Biochemist: The target is Tail protein: MPITSTAEARNIMNNMAYEGIVAGAIQFVGDEKLTVPEGNIDWCRVQITHVVGNQETLANFNGVRRYNRTGTIIVQCFAPLSDRGFSRAEALAEQAVKVYEGKAGAGGIWFRNVRSVEVGAADGWHQFNAIAEFDYSIKR

The starting antibody Fv, numbered sequentially along each chain, is: VH: EVQLLESGGGLVQPGGSLRLSCAASGFTISKYIMSWVRQAPGKGLEWVSAIGRRVGTTYYADSVKGRFTISRDNSKNTLYLQMNSLRAEDTAVYYCAKVDHSRFRGYFWGQGTLVTVSS VL: DIQMTQSPSSLSASVGDRVTITCRASQSIVILLNWYQQKPGKAPKLLIYAADSLESGVPSRFSGSGSGTDFTLTISSLQPEDFATYYCQQLFTISFTFGQGTKVEIK

Predicted structure:
């Protein structure tokens, strides 16, 4: 099934996180205001950033063109400072790595350089990030 | 508060079909990963199927793939397991389970419903 | 799917004994391992979550340890009500697979 918009691609990648990460809450950076959850929960925030788009090919047969899109997805994973929060934040990030690692393209999206990174502790949370680079083509 | 009530178990012949239901109360079913787990008499726990939250992507154990279908009806707050082409080895107590996302606590379990597949 | 292997399959023990049950995952699950107790005719009951965290209302004689692939449940002084079957479960991937169980019987 071909991808027809960056919004569709963003929805696919967000849904992959929502399906595969067992967190108390998952927030998606976009049009919504983001809040820090209250209480003793582990949670994630998904941020998708596209790089400036480029046309991969000129017009082909029947006028259909392909447009390459690339970018980065970051899943920020948080757990409270107390009670093993470091390991739980790490576990969330590793779940997120598993979500994107080796996934040839729900809808033709490819992920590479999928990794988890320790960020540290701040503002009451231990934090790890899962980071992946993606690319896909839009046909129109 | 949180309750899971399974129903629809019973006696069925090999090759037959059966639909299990799990009525949920105290929470909105579409906000949680829901699972079916079974236990054959005198045997261990076996994960059978899961349905993801929101979009509802479905997952199956290899032993049931192609024969069983997990689904939910959000208007009735009910989880289902459609079981087709039943075999004797499908005889088990079937548990409905809600995933507790908080701090990786795993399952909140229903009471279970018995399915017996025999001639 | 992640395979979970428990050891031993069964054991016999006396009241007051220290009991140790192990669980090995086929790949790293970090700390995403739960332990359940099940008595005949009942649904499983959560004992330990996230490898070593004791569920509310569970006696302190139960403890869990481990990370990565190797995990242990310990009962420090076995009580009459602890004769049951114990299961580990991974929560790293959505298939949430279980170990085959360990039956603890009275000697």
């Amino acid at each position: 099934m071909p991808i027809t918009s960056t919004a569709e691609a963003r929805n696919i990648m967000n849904n992959m996180a929502y399906e595969g990460i067992v967190a108390g809450a998952i927030q998606f950076v976009g049009d919504e205001k983001l809040t820090v959850p209250e209480g003793n929960i582990d949670w994630c925030r998904v941020q998708i950033t596209h790089v400036v788009g480029n046309q991969e090919t000129l017009a082909n047969f029947n006028g259909v063109r392909r447009y390459n899109r690339t970018g980065t997805i970051i899943v920020q994973c948080f757990a409270p400072l107390s009670d093993r929060g470091f390991s739980r934040a790490e576990a969330l990030a590793e779940q997120a790595v598993k979500v994107y690692e080796g996934k040839a393209g729900a809808g033709g999206i490819w992920f590479r350089n999928v990794r988890s990174v320790e960020v540290g502790a701040a503002d009451g949370w231990h934090q790890f990030n899962a980071i992946a680079e993606f690319d896909y083509s839009i046909k129109r | 508060e949180v309750q899971l009530l399974e129903s629809g178990g019973g006696l069925v012949q090999p090759g037959g079909s059966l639909r299990l239901s799990c009525a949920a109360s105290g929470f909105t079913i579409s906000k949680y990963i829901m699972s079916w787990v079974r236990q054959a008499p005198g045997k261990g726990l076996e994960w059978v199927s899961a349905i993801g939250r929101r979009v509802g992507t479905t997952y199956y154990a290899d032993s049931v793939k192609g024969r069983f279908t997990i689904s939910r009806d959000n208007s009735k707050n009910t989880l289902y397991l459609q079981m087709n082409s039943l075999r004797a080895e499908d005889t088990a107590v079937y548990y409905c389970a809600k995933v507790d996302h908080s701090r990786f606590r795993g399952y909140f379990w229903g009471q279970g419903t018995l399915v017996t597949v025999s001639s | 799917d992640i395979q979970m292997t428990q050891s031993p399959s069964s054991l016999s023990a006396s009241v007051g004994d220290r009991v140790t049950i192990t669980c090995r995952a086929s790949q790293s699950i970090v700390i995403l391992l739960n332990w359940y107790q099940q008595k005949p005719g009942k649904a499983p009951k959560l004992l330990i979550y996230a490898a070593d965290s004791l569920e509310s209302g569970v006696p302190s004689r139960f403890s869990g340890s481990g990370s990565g692939t190797d995990f242990t449940l310990t009962i420090s002084s076995l009580q009459p009500e602890d004769f049951a079957t114990y299961y580990c479960q991974q929560l790293f991937t959505i298939s949430f697979t279980f170990g085959q169980g360990t039956k603890v019987e009275i000697k």

Structural biologist: Every structure and binding outcome here is a computer prediction, not a measurement.

Biochemist: Is a candidate with lysine in place of both heavy Tyr59 and heavy Phe104, and leucine in place of light Val30, worse than our starting reference?

Structural biologist: Yes, it is predicted to be far worse, with no reliable bound structure. Heavy Phe104 normally rests against target Val22, Arg88 and Leu92, a spot probably unsuited to lysine's charge, but the other mutations may share the blame.

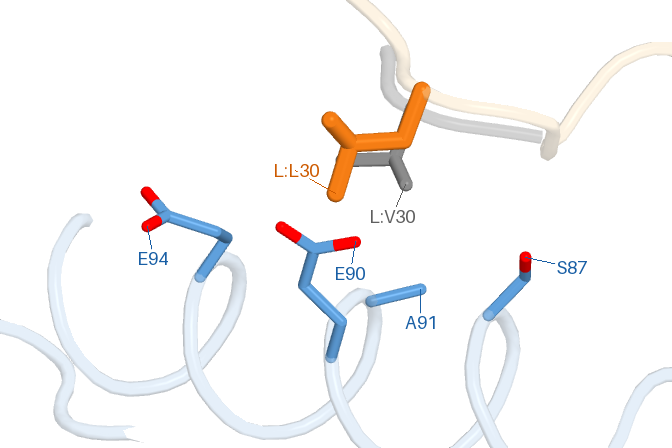
Leucine in place of light Val30 near target Glu90, Ala91 and Glu94, with the old side chain gray, the new orange and the target blue. Only one of the repeated predictions is pictured each time, with dashes for its possible hydrogen bonds; the text follows the consensus of the predictions, so the two can differ.

Biochemist: How does arginine in place of light Val30 affect the bound state?

Structural biologist: The modelled complex is greatly destabilised, and its arrangement becomes uncertain. This CDR-L1 valine lies against target Glu90, Ala91 and Glu94. Despite the glutamates, I infer that covering Ala91 calls for a nonpolar surface rather than a charge.

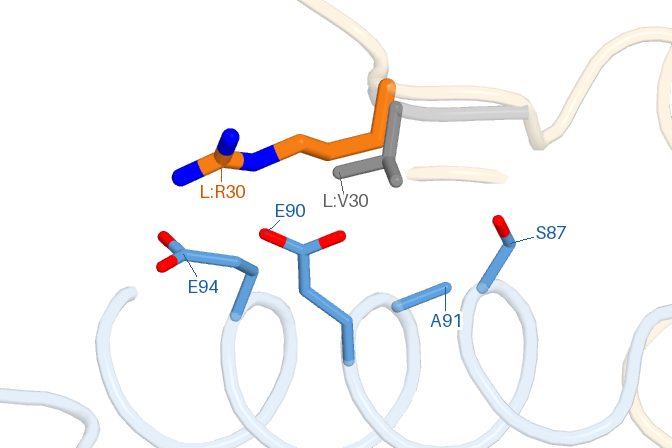
Arginine in place of light Val30, overlaid on the reference pose beside target Glu90, Ala91 and Glu94.

Biochemist: True or false: lysine in place of heavy Arg53, proline in place of heavy Arg54 and leucine in place of light Phe96 would outperform the reference.

Structural biologist: False, predicted binding is far poorer, with no dependable docking. Both CDR-H2 arginines lean on target Tyr18, with Arg53 hydrogen-bonding to the target's Ile21 backbone and Arg54 to its Asn15. Light Phe96 meets target Val22. Proline cannot donate hydrogen bonds, though its effect isn't isolated.

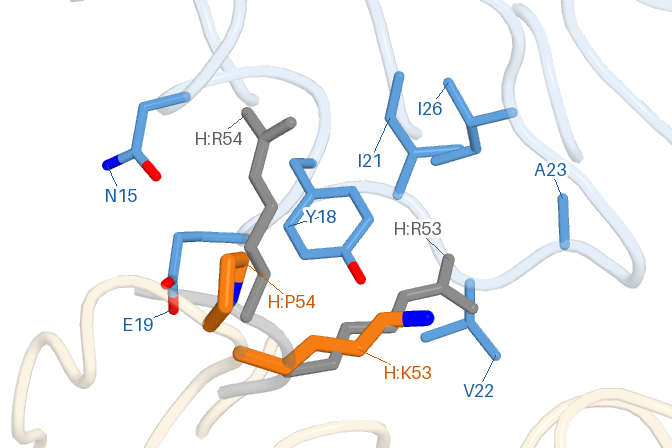
Lysine and proline in place of heavy Arg53 and Arg54, near target Asn15, Tyr18 and Ile21.

Biochemist: What happens with tryptophan in place of heavy Arg53 and lysine in place of light Val30?

Structural biologist: Computed binding gets much weaker, and no clear complex emerges. Tryptophan may forfeit the bond to target Ile21, while lysine puts a charge beside target Ala91. Either could be responsible.

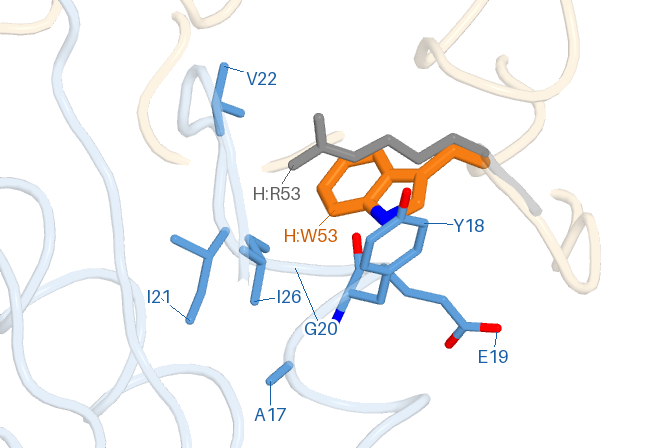
Tryptophan in place of heavy Arg53, overlaid on the reference pose beside target Tyr18 and Ile21.

Biochemist: Can a candidate with isoleucine in place of light Thr93 out-bind the reference?

Structural biologist: Yes, it is predicted to, and becomes the new reference. The CDR-L3 threonine touches target Lys98, whereas isoleucine has no consistent target partner, so the contacts don't explain the gain.

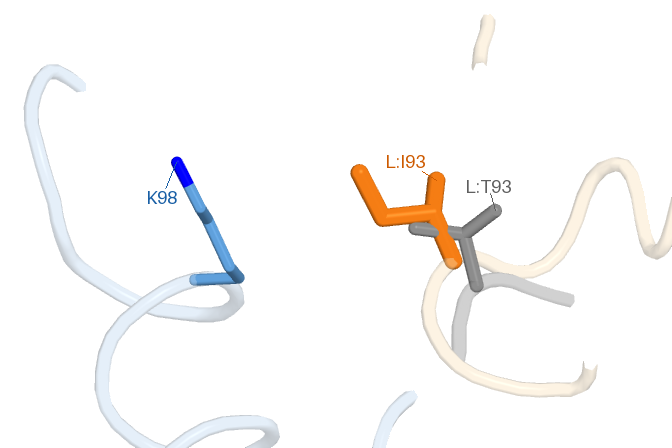
Isoleucine in place of light Thr93, with target Lys98.

Biochemist: Is binding worse or better with glycine in place of heavy Val55, serine in place of heavy Gly56 and lysine in place of heavy Arg105?

Structural biologist: Better in the prediction, so all three carry forward. Glycine gives up valine's contact with target Asn15, but serine's hydroxyl bonds to target Asn15 and Glu19. The backbones of heavy Arg53 and Arg54 also gain bonds to Glu19, although heavy Thr57 loses one and some contacts elsewhere lapse. Heavy position 105 has no steady partner either way. CDR-H2 seems to cradle the glutamate better, but no single mutation can take the credit.

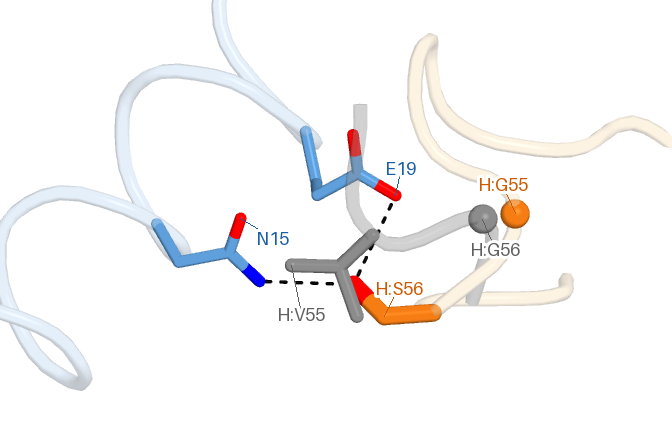
Glycine and serine in place of heavy Val55 and Gly56, with target Asn15 and Glu19.

Biochemist: Is a candidate with histidine in place of heavy Arg54 and leucine in place of light Asp52 worse than that reference?

Structural biologist: Yes, its computed binding is far worse. Histidine keeps arginine's contacts with target Asn15, Tyr18 and Glu19. Leucine, in CDR-L2, still touches target Arg84 but cannot form aspartate's salt bridge. That loss plausibly outweighs new hydrogen bonds elsewhere, though histidine may also cost something.

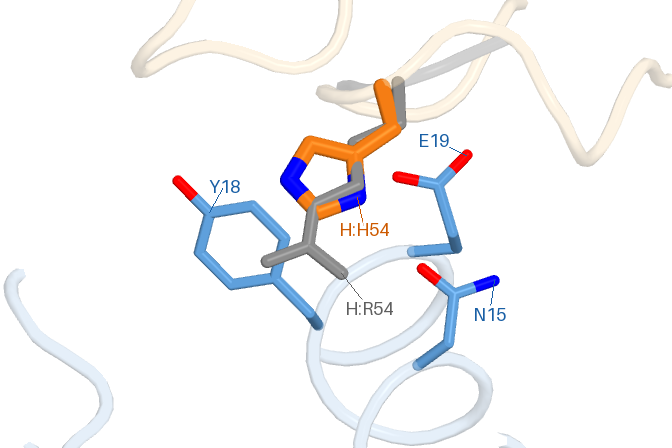
Histidine in place of heavy Arg54, with target Asn15, Tyr18 and Glu19.

Biochemist: What does tyrosine in place of both heavy Arg54 and light Asp52 do to the bound state?

Structural biologist: It is predicted to be severely destabilised, leaving no trustworthy structure. Target Arg84 again loses its charge partner, and the rings may fit poorly, but the two effects can't be separated.

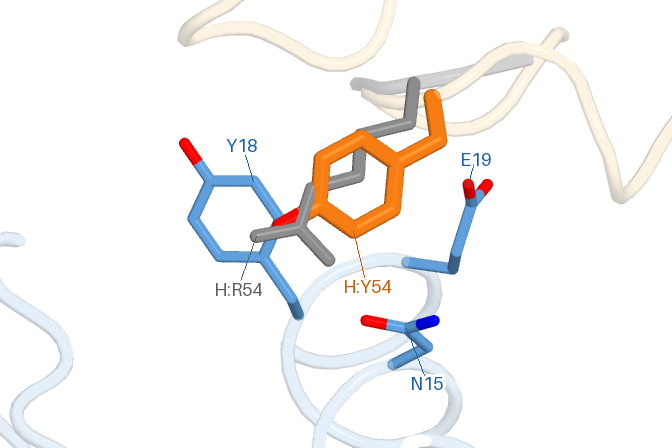
Tyrosine in place of heavy Arg54, with target Asn15, Tyr18 and Glu19.

Biochemist: True or false: alanine in place of heavy Ser56, threonine in place of light Ile31 and serine in place of light Ala50 would beat the reference.

Structural biologist: False, it is expected to underperform badly. Alanine lacks the hydroxyl that bonds to target Asn15 and Glu19. Light Ile31 spans target Arg84, Ser87 and Arg88, whereas the smaller threonine only grazes Ser87. Light position 50 stays marginal. Lost bonding and lost packing could both matter.

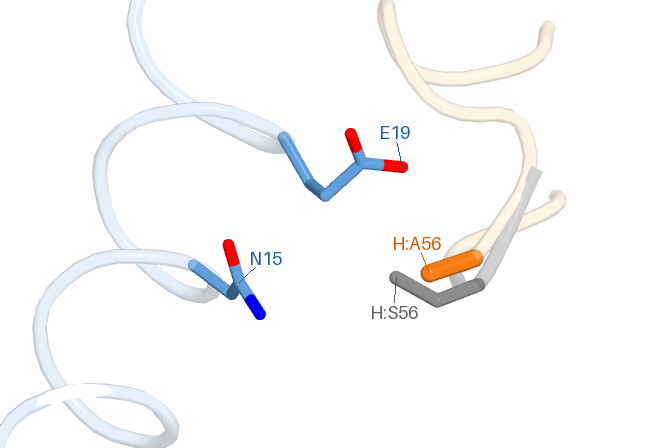
Alanine in place of heavy Ser56, with target Asn15 and Glu19.

Biochemist: What if we go with glutamine in place of heavy Arg53, arginine in place of heavy Ser56 and isoleucine in place of heavy Phe104?

Structural biologist: Predicted binding drops sharply, and the antibody can't be placed reliably. In the reference, heavy Arg53 bonds to the backbone of target Tyr18, Ile21 and Ala23, a spread glutamine probably can't match. Serine's bonds and phenylalanine's fit against target Val22 and Leu92 are also at stake.

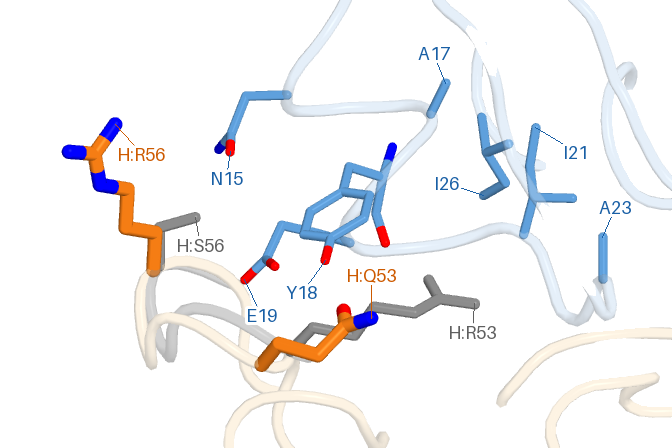
Glutamine and arginine in place of heavy Arg53 and Ser56, overlaid on the reference pose near target Asn15, Tyr18 and Glu19.

Biochemist: Can valine in place of heavy Ile33, aspartate in place of light Leu91 and tryptophan in place of light Phe96 out-bind the reference?

Structural biologist: No, that candidate is predicted to fall short. Light position 91 loses its backbone bond to target Gln95, and heavy position 33, in CDR-H1, no longer brushes target Ile21 and Val22. Tryptophan keeps contact with Val22, but heavy Phe104 loses it, suggesting a disturbed hydrophobic patch.

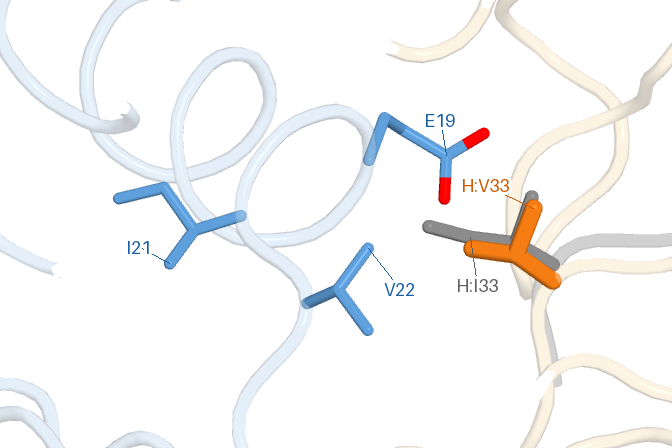
Valine in place of heavy Ile33, with target Glu19, Ile21 and Val22.

Biochemist: Is binding worse or better with tyrosine in place of light Val30?

Structural biologist: Neither; predicted binding is about the same, so the reference stands. Valine now meets only target Ala91, while tyrosine also covers target Glu90 and Glu94 and hydrogen-bonds to the latter. A ring appears to fit, but extra contacts don't guarantee a gain.

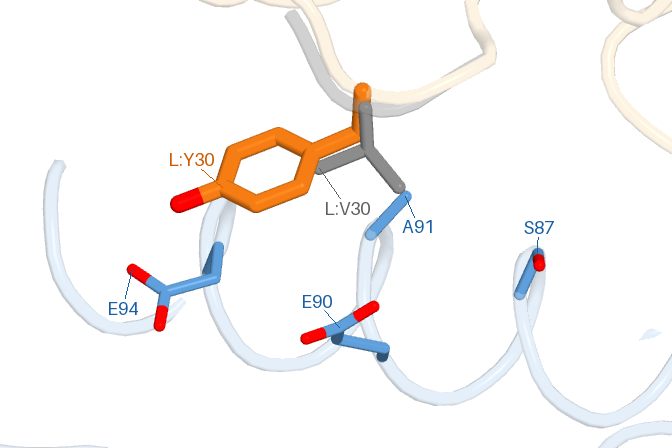
Tyrosine in place of light Val30, with target Glu90, Ala91 and Glu94.

Biochemist: Is a candidate with glutamine in place of heavy His101 and tyrosine in place of light Val30 worse than the reference?

Structural biologist: No, it is predicted to be better, and both mutations carry forward. In CDR-H3, glutamine keeps histidine's contacts with target Val22 and Ala23 and adds a backbone-to-backbone bond with target Gly24. Tyrosine sits as before. Since it tied on its own, glutamine appears to make the difference, at least alongside it.

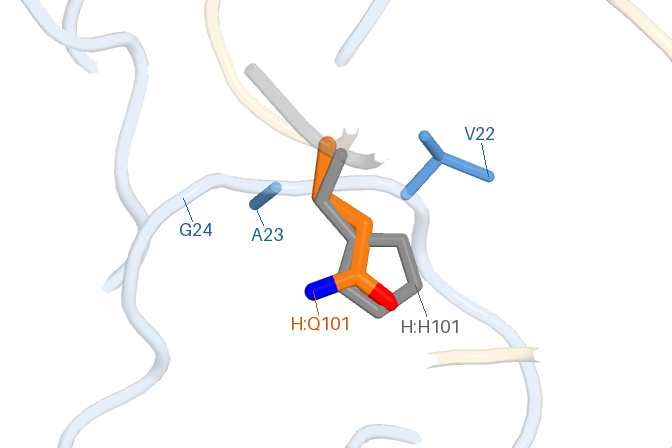
Glutamine in place of heavy His101, with target Val22, Ala23 and Gly24.

Biochemist: How does the bound state respond to methionine in place of heavy Arg53, glutamine in place of heavy Arg103 and lysine in place of light Tyr30?

Structural biologist: It is strongly destabilised in the prediction, with no convincing pose. Methionine cannot reproduce arginine's bonds to the target backbone. Heavy Arg103's bond to target Asn40 and light Tyr30's to target Glu94 may go too, so the cause is unresolved.

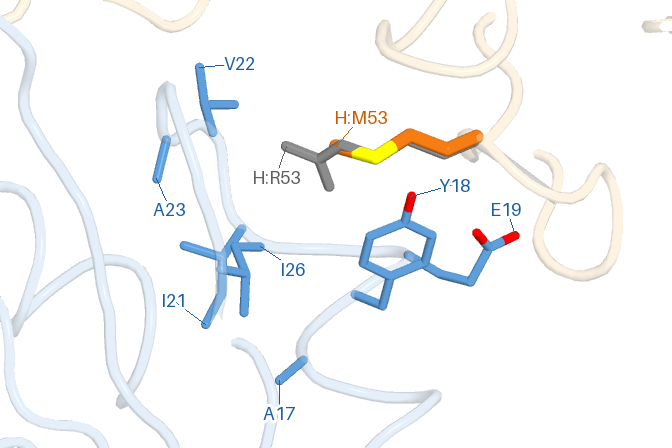
Methionine in place of heavy Arg53, overlaid on the reference pose beside target Tyr18, Ile21 and Ala23.

Biochemist: True or false: methionine in place of heavy Phe104, glutamine in place of light Tyr49 and asparagine in place of light Ile94 would outperform the reference.

Structural biologist: False, the prediction is roughly a tie, and the reference stays. Methionine leaves target Val22 and Leu92 and merely skims target Asp42 and Arg88. Asparagine trades packing against target Gly20 for a bond to its backbone, perhaps compensating. Light position 49, in the framework, makes no lasting contact either way.

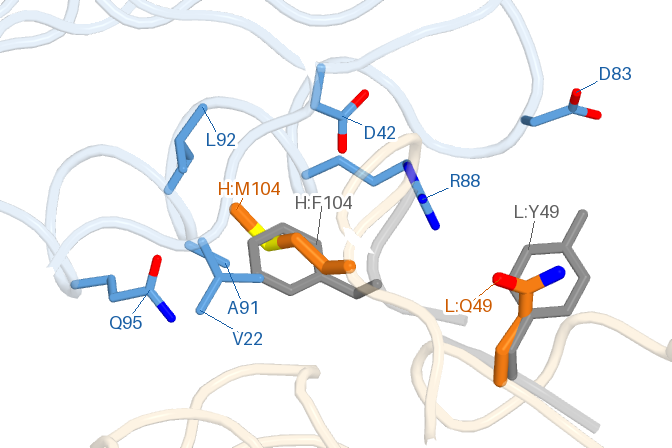
Methionine in place of heavy Phe104 and glutamine in place of light Tyr49, with target Val22, Asp42, Arg88 and Leu92.

Biochemist: Which candidate is best overall?

Structural biologist: The one with heavy Gly55, Ser56, Gln101 and Lys105 and light Tyr30 and Ile93, predicted to bind far better than the start through a confidently modelled interface: VH: EVQLLESGGGLVQPGGSLRLSCAASGFTISKYIMSWVRQAPGKGLEWVSAIGRRGSTTYYADSVKGRFTISRDNSKNTLYLQMNSLRAEDTAVYYCAKVDQSRFKGYFWGQGTLVTVSS VL: DIQMTQSPSSLSASVGDRVTITCRASQSIYILLNWYQQKPGKAPKLLIYAADSLESGVPSRFSGSGSGTDFTLTISSLQPEDFATYYCQQLFIISFTFGQGTKVEIK

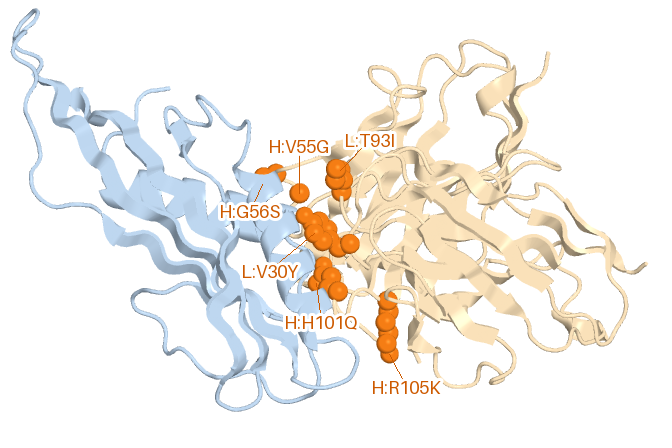
The final complex, with the target pale blue, the binder pale orange and side chains that differ from the start as orange spheres.

Biochemist: So what does this target want from a binder?

Structural biologist: The predictions favor hydrogen bonding along target Asn15 to Gly24: heavy Arg53 reaching the backbone, heavy Arg54, Gly55 and Ser56 gathering around Glu19, and heavy Gln101 pairing with Gly24. Heavy Phe104 covers target Val22 and Leu92, though methionine is tolerated in one combination.

On the light chain, they favor acidic Asp52 opposite target Arg84, with Tyr30, Ile31, Leu32 and Phe92 laying largely nonpolar surfaces along the neighbouring target helix, and the Leu91 and Phe92 backbones bonding to target Gln95.

They disfavor arginine at light position 30, despite the acids nearby. Lysine there, or replacing heavy Arg53, Arg54 or Ser56 or light Asp52, also looks costly, though that evidence comes only from combined mutations.